The target is RimI, a bacterial enzyme that acetylates ribosomal protein S18. The site of interest combines a strand at its N-terminus with the face of a neighboring helix.

Target sequence: MSMIVSATENDREEILELYRMQKGREFCPWSDDYPSDETISFDLSRDSLFVMKENEKIIAAISIEKDDDVDALDCWDKDLLPGGELARVAVDPSSQSRGIGRQLMEYGMRVLKERGFKSVHFLVNKKNIKAIKCYAPFGFNVVGECFMYDQDFFCYEKALDSFSLKQN

Starting minibinder, 81 residues: MLERLRGMTLEEAAAALAEAAALVEGGSVEVEESETEVTILLRYKTKGGKPVQELLFSDKNDPEEVARAFAFAIEALERAR

Backbone model:
């Protein structure tokens, strides 16, 4: 059994260690300086850092980001505003190929919908074929492209009302 | 609790979870079944009023893991009551 929950301050060191395990991954420009303790503090202050736990160990993380430069891109559908951004997906290298990325994205989209966002959006490096294939079953729309953070990205967007089944 | 959940169908366990959620402020539960997984989306407010959302995944072909997921969710709701 695995579970996705909001991270707490007690999770900080384990999350930072998870982020450092990502260094050297293809299309992952992460370093000792990013994501940082300040990154974690920013996400925690907005209740926007979520972790997957298995056997009381953090094996994955995802964040809801607030990035004004991404929000300012004109590719986002104006009828789907406000849109929320998912970012900083990290999966323990020993836990790859288990569908964890899908589970993180599903959770993040549910949080965004609960918070009143009409859409989810995020950037994917155009050369990151593994991530593109991982996300394909969700039916995200490629609504634009951008160059940002020294990378060429596809801009992905999906309306969150497509999750709007009556459930309780 | 876990022993009782082991003897339940998915429908019975979901009903027990829904009853527990009904006793807690902001409590709601969604139980879904896919080809491979049983998922539980649990929402409630803590005694301090903080909203919580938890998403639990279990292998639908592992009845013990499924029962543990339901037990975990019910116990979380009981603590928030």
């Amino acid at each position: 059994m695995s579970m996705i929950v909001s991270a707490t301050e007690n999770d900080r060191e384990e999350i930072l260690e998870l982020y450092r395990m990502q260094k050297g991954r293809e299309f992952c420009p992460w370093s000792d300086d990013y994501p940082s303790d300040e990154t974690i503090s920013f996400d925690l202050s907005r209740d926007s850092l979520f972790v997957m736990k298995e056997n009381e160990k953090i094996i994955a993380a995802i964040s809801i980001e607030k990035d004004d430069d991404v929000d300012a891109l004109d590719c986002w559908d104006k009828d789907l505003l406000p849109g929320g951004e998912l970012a900083r997906v990290a999966v323990d290298p020993s836990s790859q190929s288990r569908g964890i990325g899908r589970q993180l994205m599903e959770y993040g989209m549910r949080v965004l919908k609960e918070r009143g966002f009409k859409s989810v959006h995020f950037l994917v490096n155009k050369k990151n074929i593994k991530a593109i294939k991982c996300y394909a079953p969700f039916g995200f729309n490629v609504v634009g492209e951008c160059f940002m953070y020294d990378q060429d990205f596809f801009c992905y967007e999906k309306a969150l009302d497509s999750f709007s089944l009556k459930q309780n | 609790m876990l022993e009782r959940l082991r003897g339940m169908t998915l429908e019975e366990a979901a009903a027990a979870l829904a009853e527990a959620a009904a006793l807690v402020e902001g409590g709601s539960v969604e139980v879904e079944e896919s080809e491979t997984e049983v998922t539980i989306l649990l929402r409630y407010k803590t005694k301090g009023g903080k909203p919580v959302q938890e998403l639990l995944f279990s292998d639908k072909n592992d009845p013990e893991e499924v029962a543990r997921a339901f037990a975990f969710a019910i116990e979380a709701l009981e603590r928030a009551r």

All structures and binding effects here come from computer models, and none is measured.

The binder's third strand pairs with the target's strand, its Leu55 and Phe57 making backbone hydrogen bonds to target Ile4 and Ser2, respectively. Side chains from this strand rest against Gln103 and Tyr107 of the target helix. Around them, binder Glu30, Glu37 and Arg43 form salt bridges with target Arg110, Arg102 and Glu114, in that order, while the binder's third helix covers target Met1 and Met3. Each mutant is made from, and compared with, the best design so far, called the reference.

We begin with leucine 55 to methionine, in the binder's third strand, where the leucine side chain lies against target Tyr107. This substitution greatly strengthens predicted binding, and the mutant becomes the reference. Methionine keeps the same partners, while binder Gln53 gains contact with target Arg110 and Val111, and binder Phe72 loses target Met1. An unbranched, flexible side chain may let the strand settle more closely against the helix.

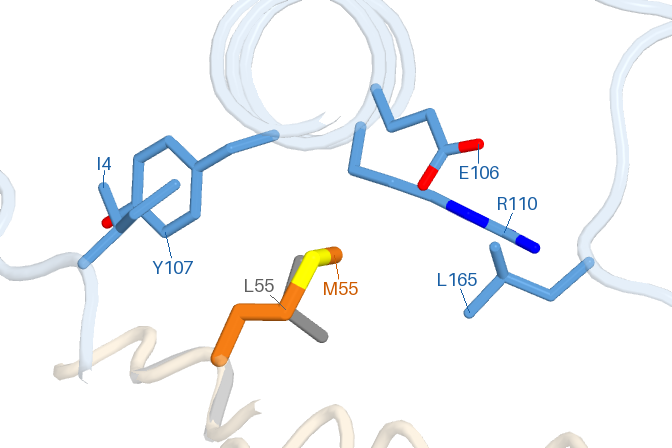
Leucine 55 (gray) to methionine (orange), with target residues including Ile4, Tyr107 and Arg110 in blue. Dashes in these pictures mark polar contacts in a single prediction; a bond that most other predictions lack is treated as absent in the text.

Binder Met55, bonded to target Ile4 and touching Tyr107, is next exchanged for an aromatic residue. Methionine 55 to tyrosine: a far worse binder, by prediction. The mutant cannot be placed reliably on the target, so there are no new contacts to interpret. The rigid ring may be too bulky for this spot, and methionine stays.

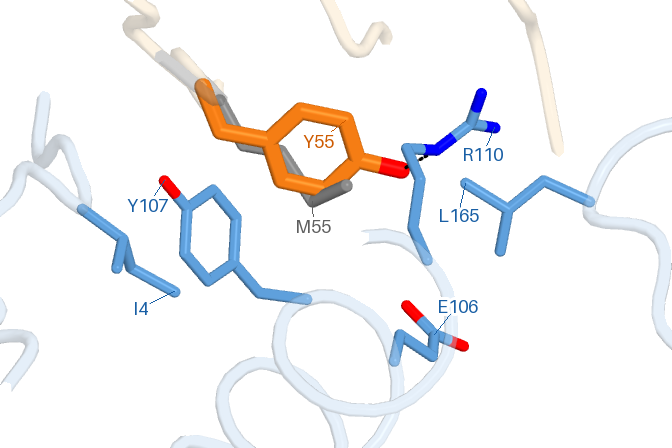
Methionine 55 to tyrosine, with target Ile4, Tyr107 and Arg110.

Glutamate 33 to lysine reverses a charge in the binder's first strand, at a residue with no lasting target contact. Should it be adopted, the target is expected to be held about equally tightly. The lysine only grazes target Asn168, probably too little for its charge to matter. The reference is unchanged.

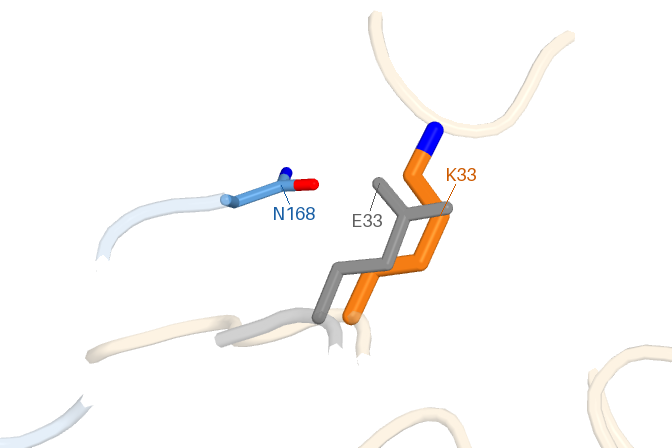
Glutamate 33 to lysine, with target Asn168.

Phenylalanine 57 to tyrosine adds a hydroxyl to a third-strand ring that nestles among target Ile4, Met52 and Gln103. Where this substitution is made, predicted affinity falls steeply, so Phe57 is kept. Tyrosine retains those contacts and also leans on target Ser2, but binder Glu37 loses its salt bridge to target Arg102, and binder Gln53 parts from target Arg110 and Val111. Making room for a polar hydroxyl in largely nonpolar surroundings may shift the binder.

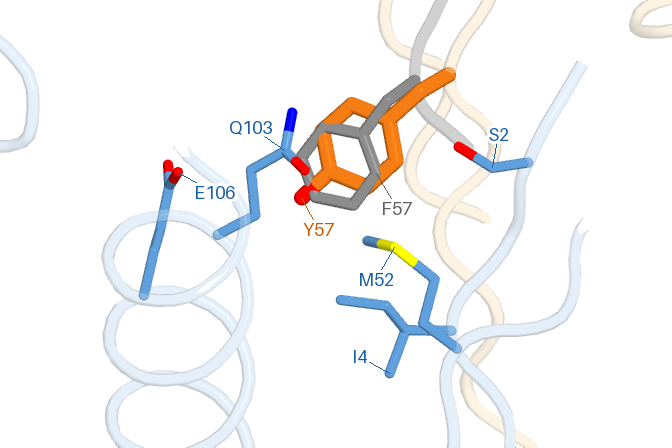
Phenylalanine 57 to tyrosine, with target Ser2, Ile4, Met52 and Gln103.

Now consider glutamine 53 to methionine, on the same binder strand. The glutamine touches target Tyr107, Arg110 and Val111, and its backbone hydrogen-bonds to Tyr107. When the substitution is modeled, the complex is stabilized, and this mutant becomes the reference. Methionine preserves these contacts and reaches target Glu114 too, although binder Leu56 loses target Met1. A less polar, still uncharged side chain plausibly suits the surface around Tyr107 and Val111.

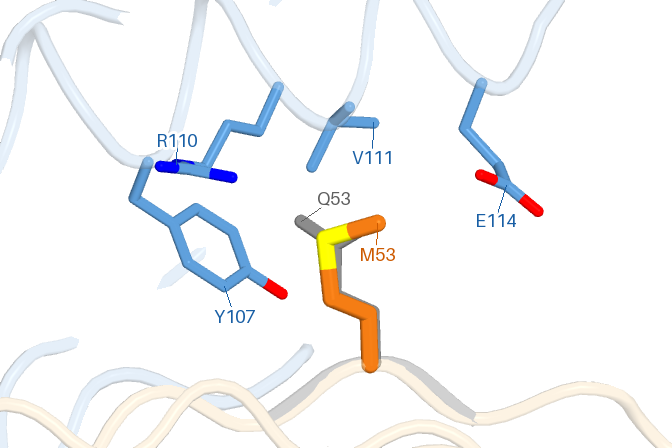
Glutamine 53 to methionine, with target Tyr107, Arg110, Val111 and Glu114.

Methionine 53 to arginine puts a positive charge on that same stretch of target helix, from Tyr107 to Glu114. Here is the prediction: binding is sharply down, and Met53 remains. Arginine forms a salt bridge with target Glu114, but it no longer rests on Arg110 and it comes close to target Arg115. Repulsion from the target's arginines probably outweighs the new pair, so a salt bridge has to be judged along with its neighbors.

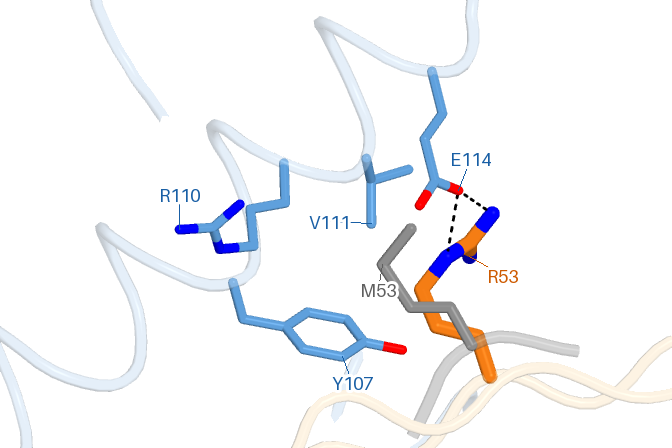
Methionine 53 to arginine, with target Tyr107, Arg110, Val111 and Glu114.

Glutamate 25 to proline alters a binder loop residue that has no consistent contact with RimI. The substitution leaves predicted binding essentially as is, and it is not carried forward. Proline also stays clear of the target, though binder Glu32 now approaches the like-charged target Glu106. The loop apparently tolerates a more constrained backbone.

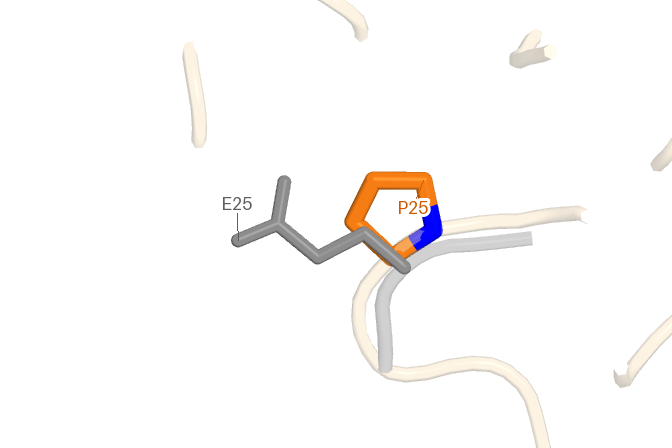
Glutamate 25 to proline, with no target residue near enough to be drawn.

The next mutant replaces the binder ring that meets target Ile4, Met52 and Gln103 with a small amide. Phenylalanine 57 to asparagine: a worse binder in the model, and the reference stands. Asparagine holds the backbone bond to Ser2 and still touches Gln103, but loses Ile4 and Met52. Binder Met55 and Leu56 pick up contacts, which seem not to repay the lost hydrophobic packing.

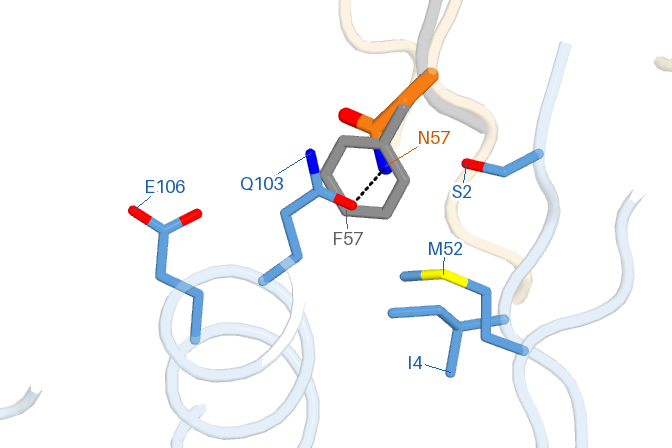
Phenylalanine 57 to asparagine, with target Ile4, Met52 and Gln103.

Methionine 55 to arginine brings a charge to the binder position lying against target Tyr107. Should it be adopted, the target is predicted to be held much more weakly, so it is set aside. Arginine keeps the links to Ile4 and Tyr107 but sits near target Arg110, and binder Glu37 loses its bonds to target Arg102 and Gln103. Repulsion between the two arginines may disturb the wider interface.

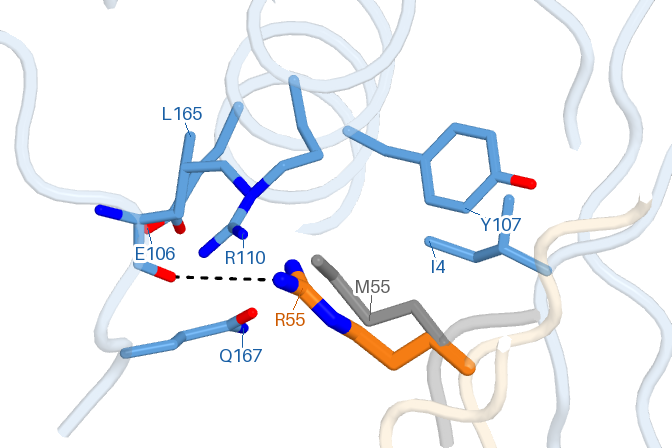
Methionine 55 to arginine, with target Ile4, Tyr107, Arg110 and Gln167.

Phenylalanine 57 to serine leaves a very short binder side chain where the ring meets target Ile4, Met52 and Gln103. With this substitution, computed affinity drops, and the reference keeps phenylalanine. Serine retains only the backbone bond to target Ser2. As with asparagine, binder Met55 and Leu56 gain contacts, but the space left by the ring probably stays poorly filled.

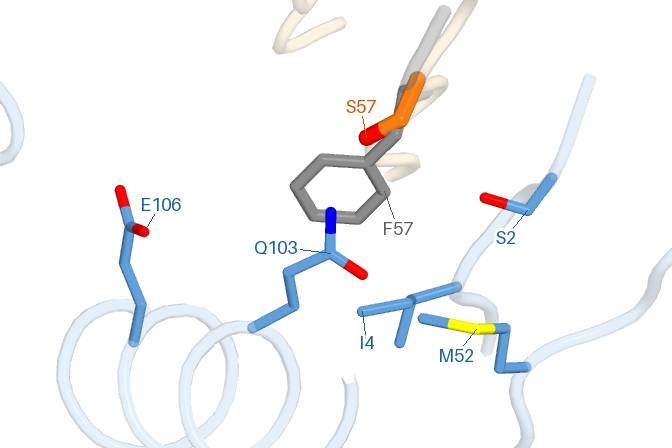
Phenylalanine 57 to serine, with target Ser2, Ile4, Met52 and Gln103.

Phenylalanine 72 to valine takes us to the binder's third helix, where the ring lies over target Met1 and Met3. When this change is modeled, the complex is stabilized, and Val72 joins Met53 and Met55 in the reference. Valine still touches both target methionines, and binder Glu54 and Leu56 gain contact with Met3. The smaller hydrophobic group may let the target's N-terminus lie closer to the binder's strand.

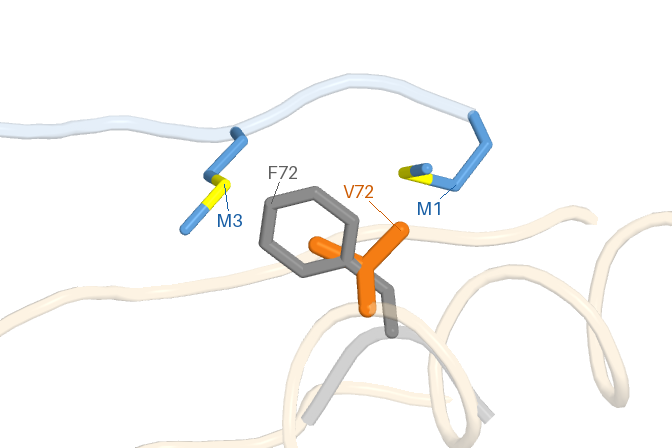
Phenylalanine 72 to valine, with target Met1 and Met3.

Phenylalanine 57 to lysine offers target Ile4, Met52 and Gln103 a long, charged chain in place of the ring. The computed verdict is that binding is far down, and the mutant is discarded. Lysine touches Gln103 and pairs with target Glu106, but abandons Ile4 and Met52 and approaches the positive target Arg102. Binder Glu37 also loses its hydrogen bond to Gln103. Lost packing and repulsion likely act together.

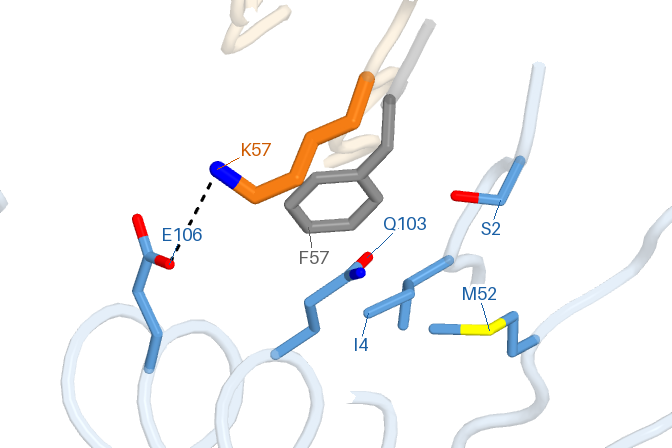
Phenylalanine 57 to lysine, with target Ile4, Met52, Gln103 and Glu106.

Methionine 53 to threonine shortens the binder side chain that spans target Tyr107, Arg110, Val111 and Glu114. This substitution leaves predicted binding about where it is, and the reference keeps Met53. Threonine gives up packing against Tyr107 and Arg110, but retains the backbone bond, touches Val111 and Glu114, and adds a hydrogen bond to Glu114. That bond may offset both the reduced packing and a lost salt bridge between binder Glu32 and target Arg110.

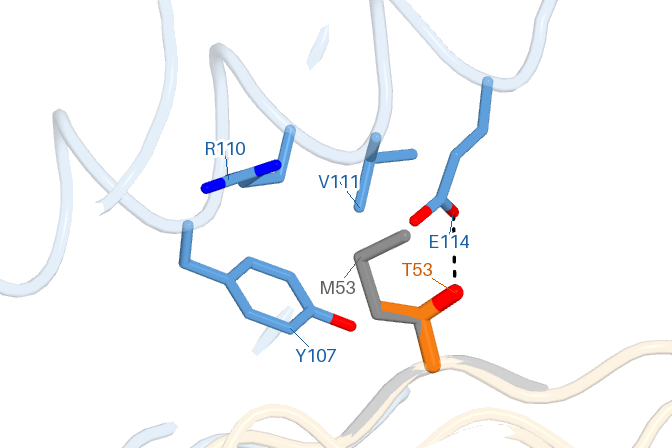
Methionine 53 to threonine, with target Tyr107, Arg110, Val111 and Glu114.

An earlier substitution returns in the reference containing Val72, where binder Met55 touches both Tyr107 and Arg110 of the target. Methionine 55 to arginine: a much poorer predicted binder, and it is not kept. This time no dependable bound arrangement emerges. Contacts therefore cannot explain the result, though repulsion from Arg110 remains plausible.

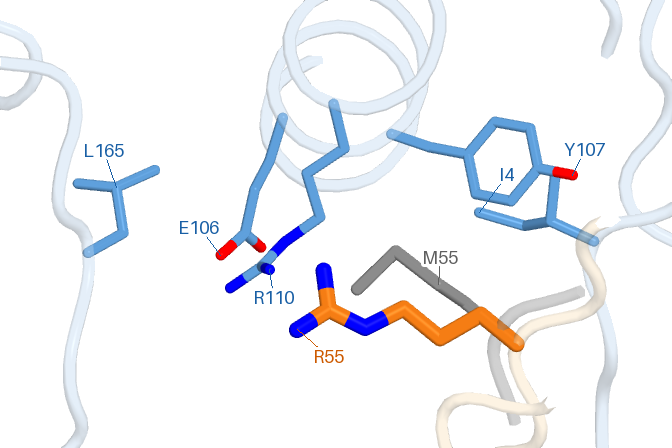
Methionine 55 to arginine, with target Ile4, Glu106, Tyr107 and Arg110.

Phenylalanine 57 to arginine swaps the binder ring against target Ile4, Met52 and Gln103 for a chain with a flat, charged tip. Should it be adopted, the target is expected to be held far more weakly, so Phe57 stays. Arginine hydrogen-bonds to Gln103 and forms a salt bridge with target Glu106, yet it leaves Ile4 and Met52, and binder Glu37 loses both its bonds to the target. As with lysine, new polar contacts seem a poor trade for hydrophobic packing.

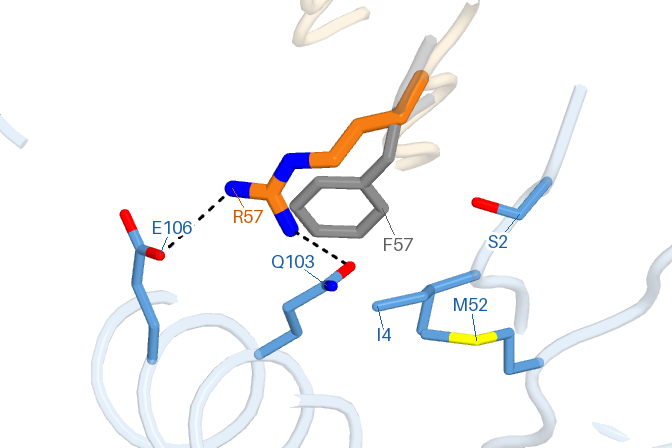
Phenylalanine 57 to arginine, with target Ile4, Met52, Gln103 and Glu106.

Methionine 55 to tyrosine is also revisited, now with binder Met53 and Val72 present and Met55 resting on target Tyr107 and Arg110. Where it is made, modeled affinity plunges, and the reference is retained. Tyrosine keeps the links to target Ile4 and Tyr107 but touches target Leu165 instead of Arg110. Binder Glu54 and Val72 lose contact with target Met3 and Met1, respectively, which suggests that the bulky ring displaces the binder.

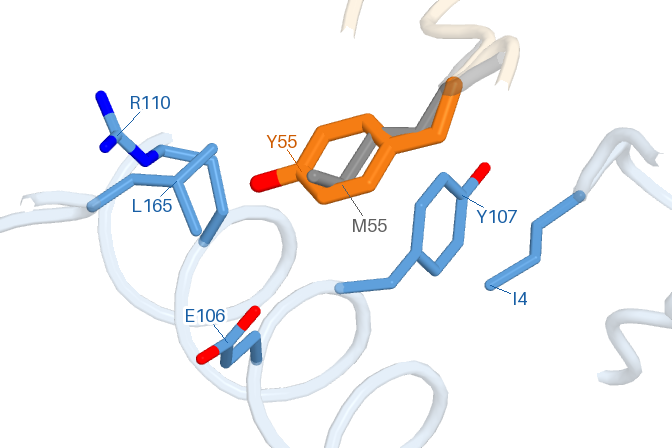
Methionine 55 to tyrosine, with target Ile4, Tyr107, Arg110 and Leu165.

The best design overall carries leucine 55 to methionine, glutamine 53 to methionine and phenylalanine 72 to valine. It is predicted to bind far better than the starting design, and its interface is modeled with confidence.

Final sequence: MLERLRGMTLEEAAAALAEAAALVEGGSVEVEESETEVTILLRYKTKGGKPVMEMLFSDKNDPEEVARAFAVAIEALERAR

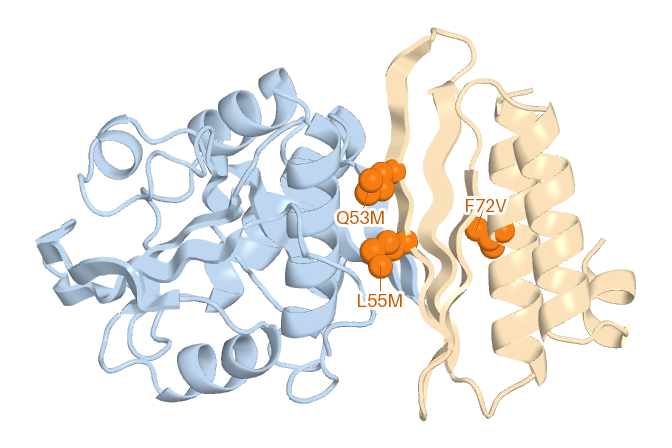
The whole final complex, with the target pale blue, the binder pale orange and the side chains that differ from the start as orange spheres.

The predictions favor a binder that pairs a strand with target Ser2 and Ile4 and presents well-fitted, uncharged side chains at its positions 53, 55 and 57. Of the residues tried, phenylalanine suits position 57 best, against target Ile4 and Met52. Small polar residues cost predicted affinity there, and tyrosine, lysine and arginine cost much more. Position 55 favors flexible methionine beside target Tyr107, well ahead of leucine, tyrosine or arginine. Position 53 accepts methionine or threonine, both of which reach target Val111 and Glu114.

Outside that strand, the models prefer valine to phenylalanine at binder position 72, over target Met1 and Met3. They retain surrounding salt bridges to target Arg102, Arg110 and Glu114, and are indifferent to the substitutions tried at binder positions 25 and 33. Above all, they advise against tyrosine at 55 or 57 and against positive charge at 53, 55 or 57, even where it offers a new salt bridge.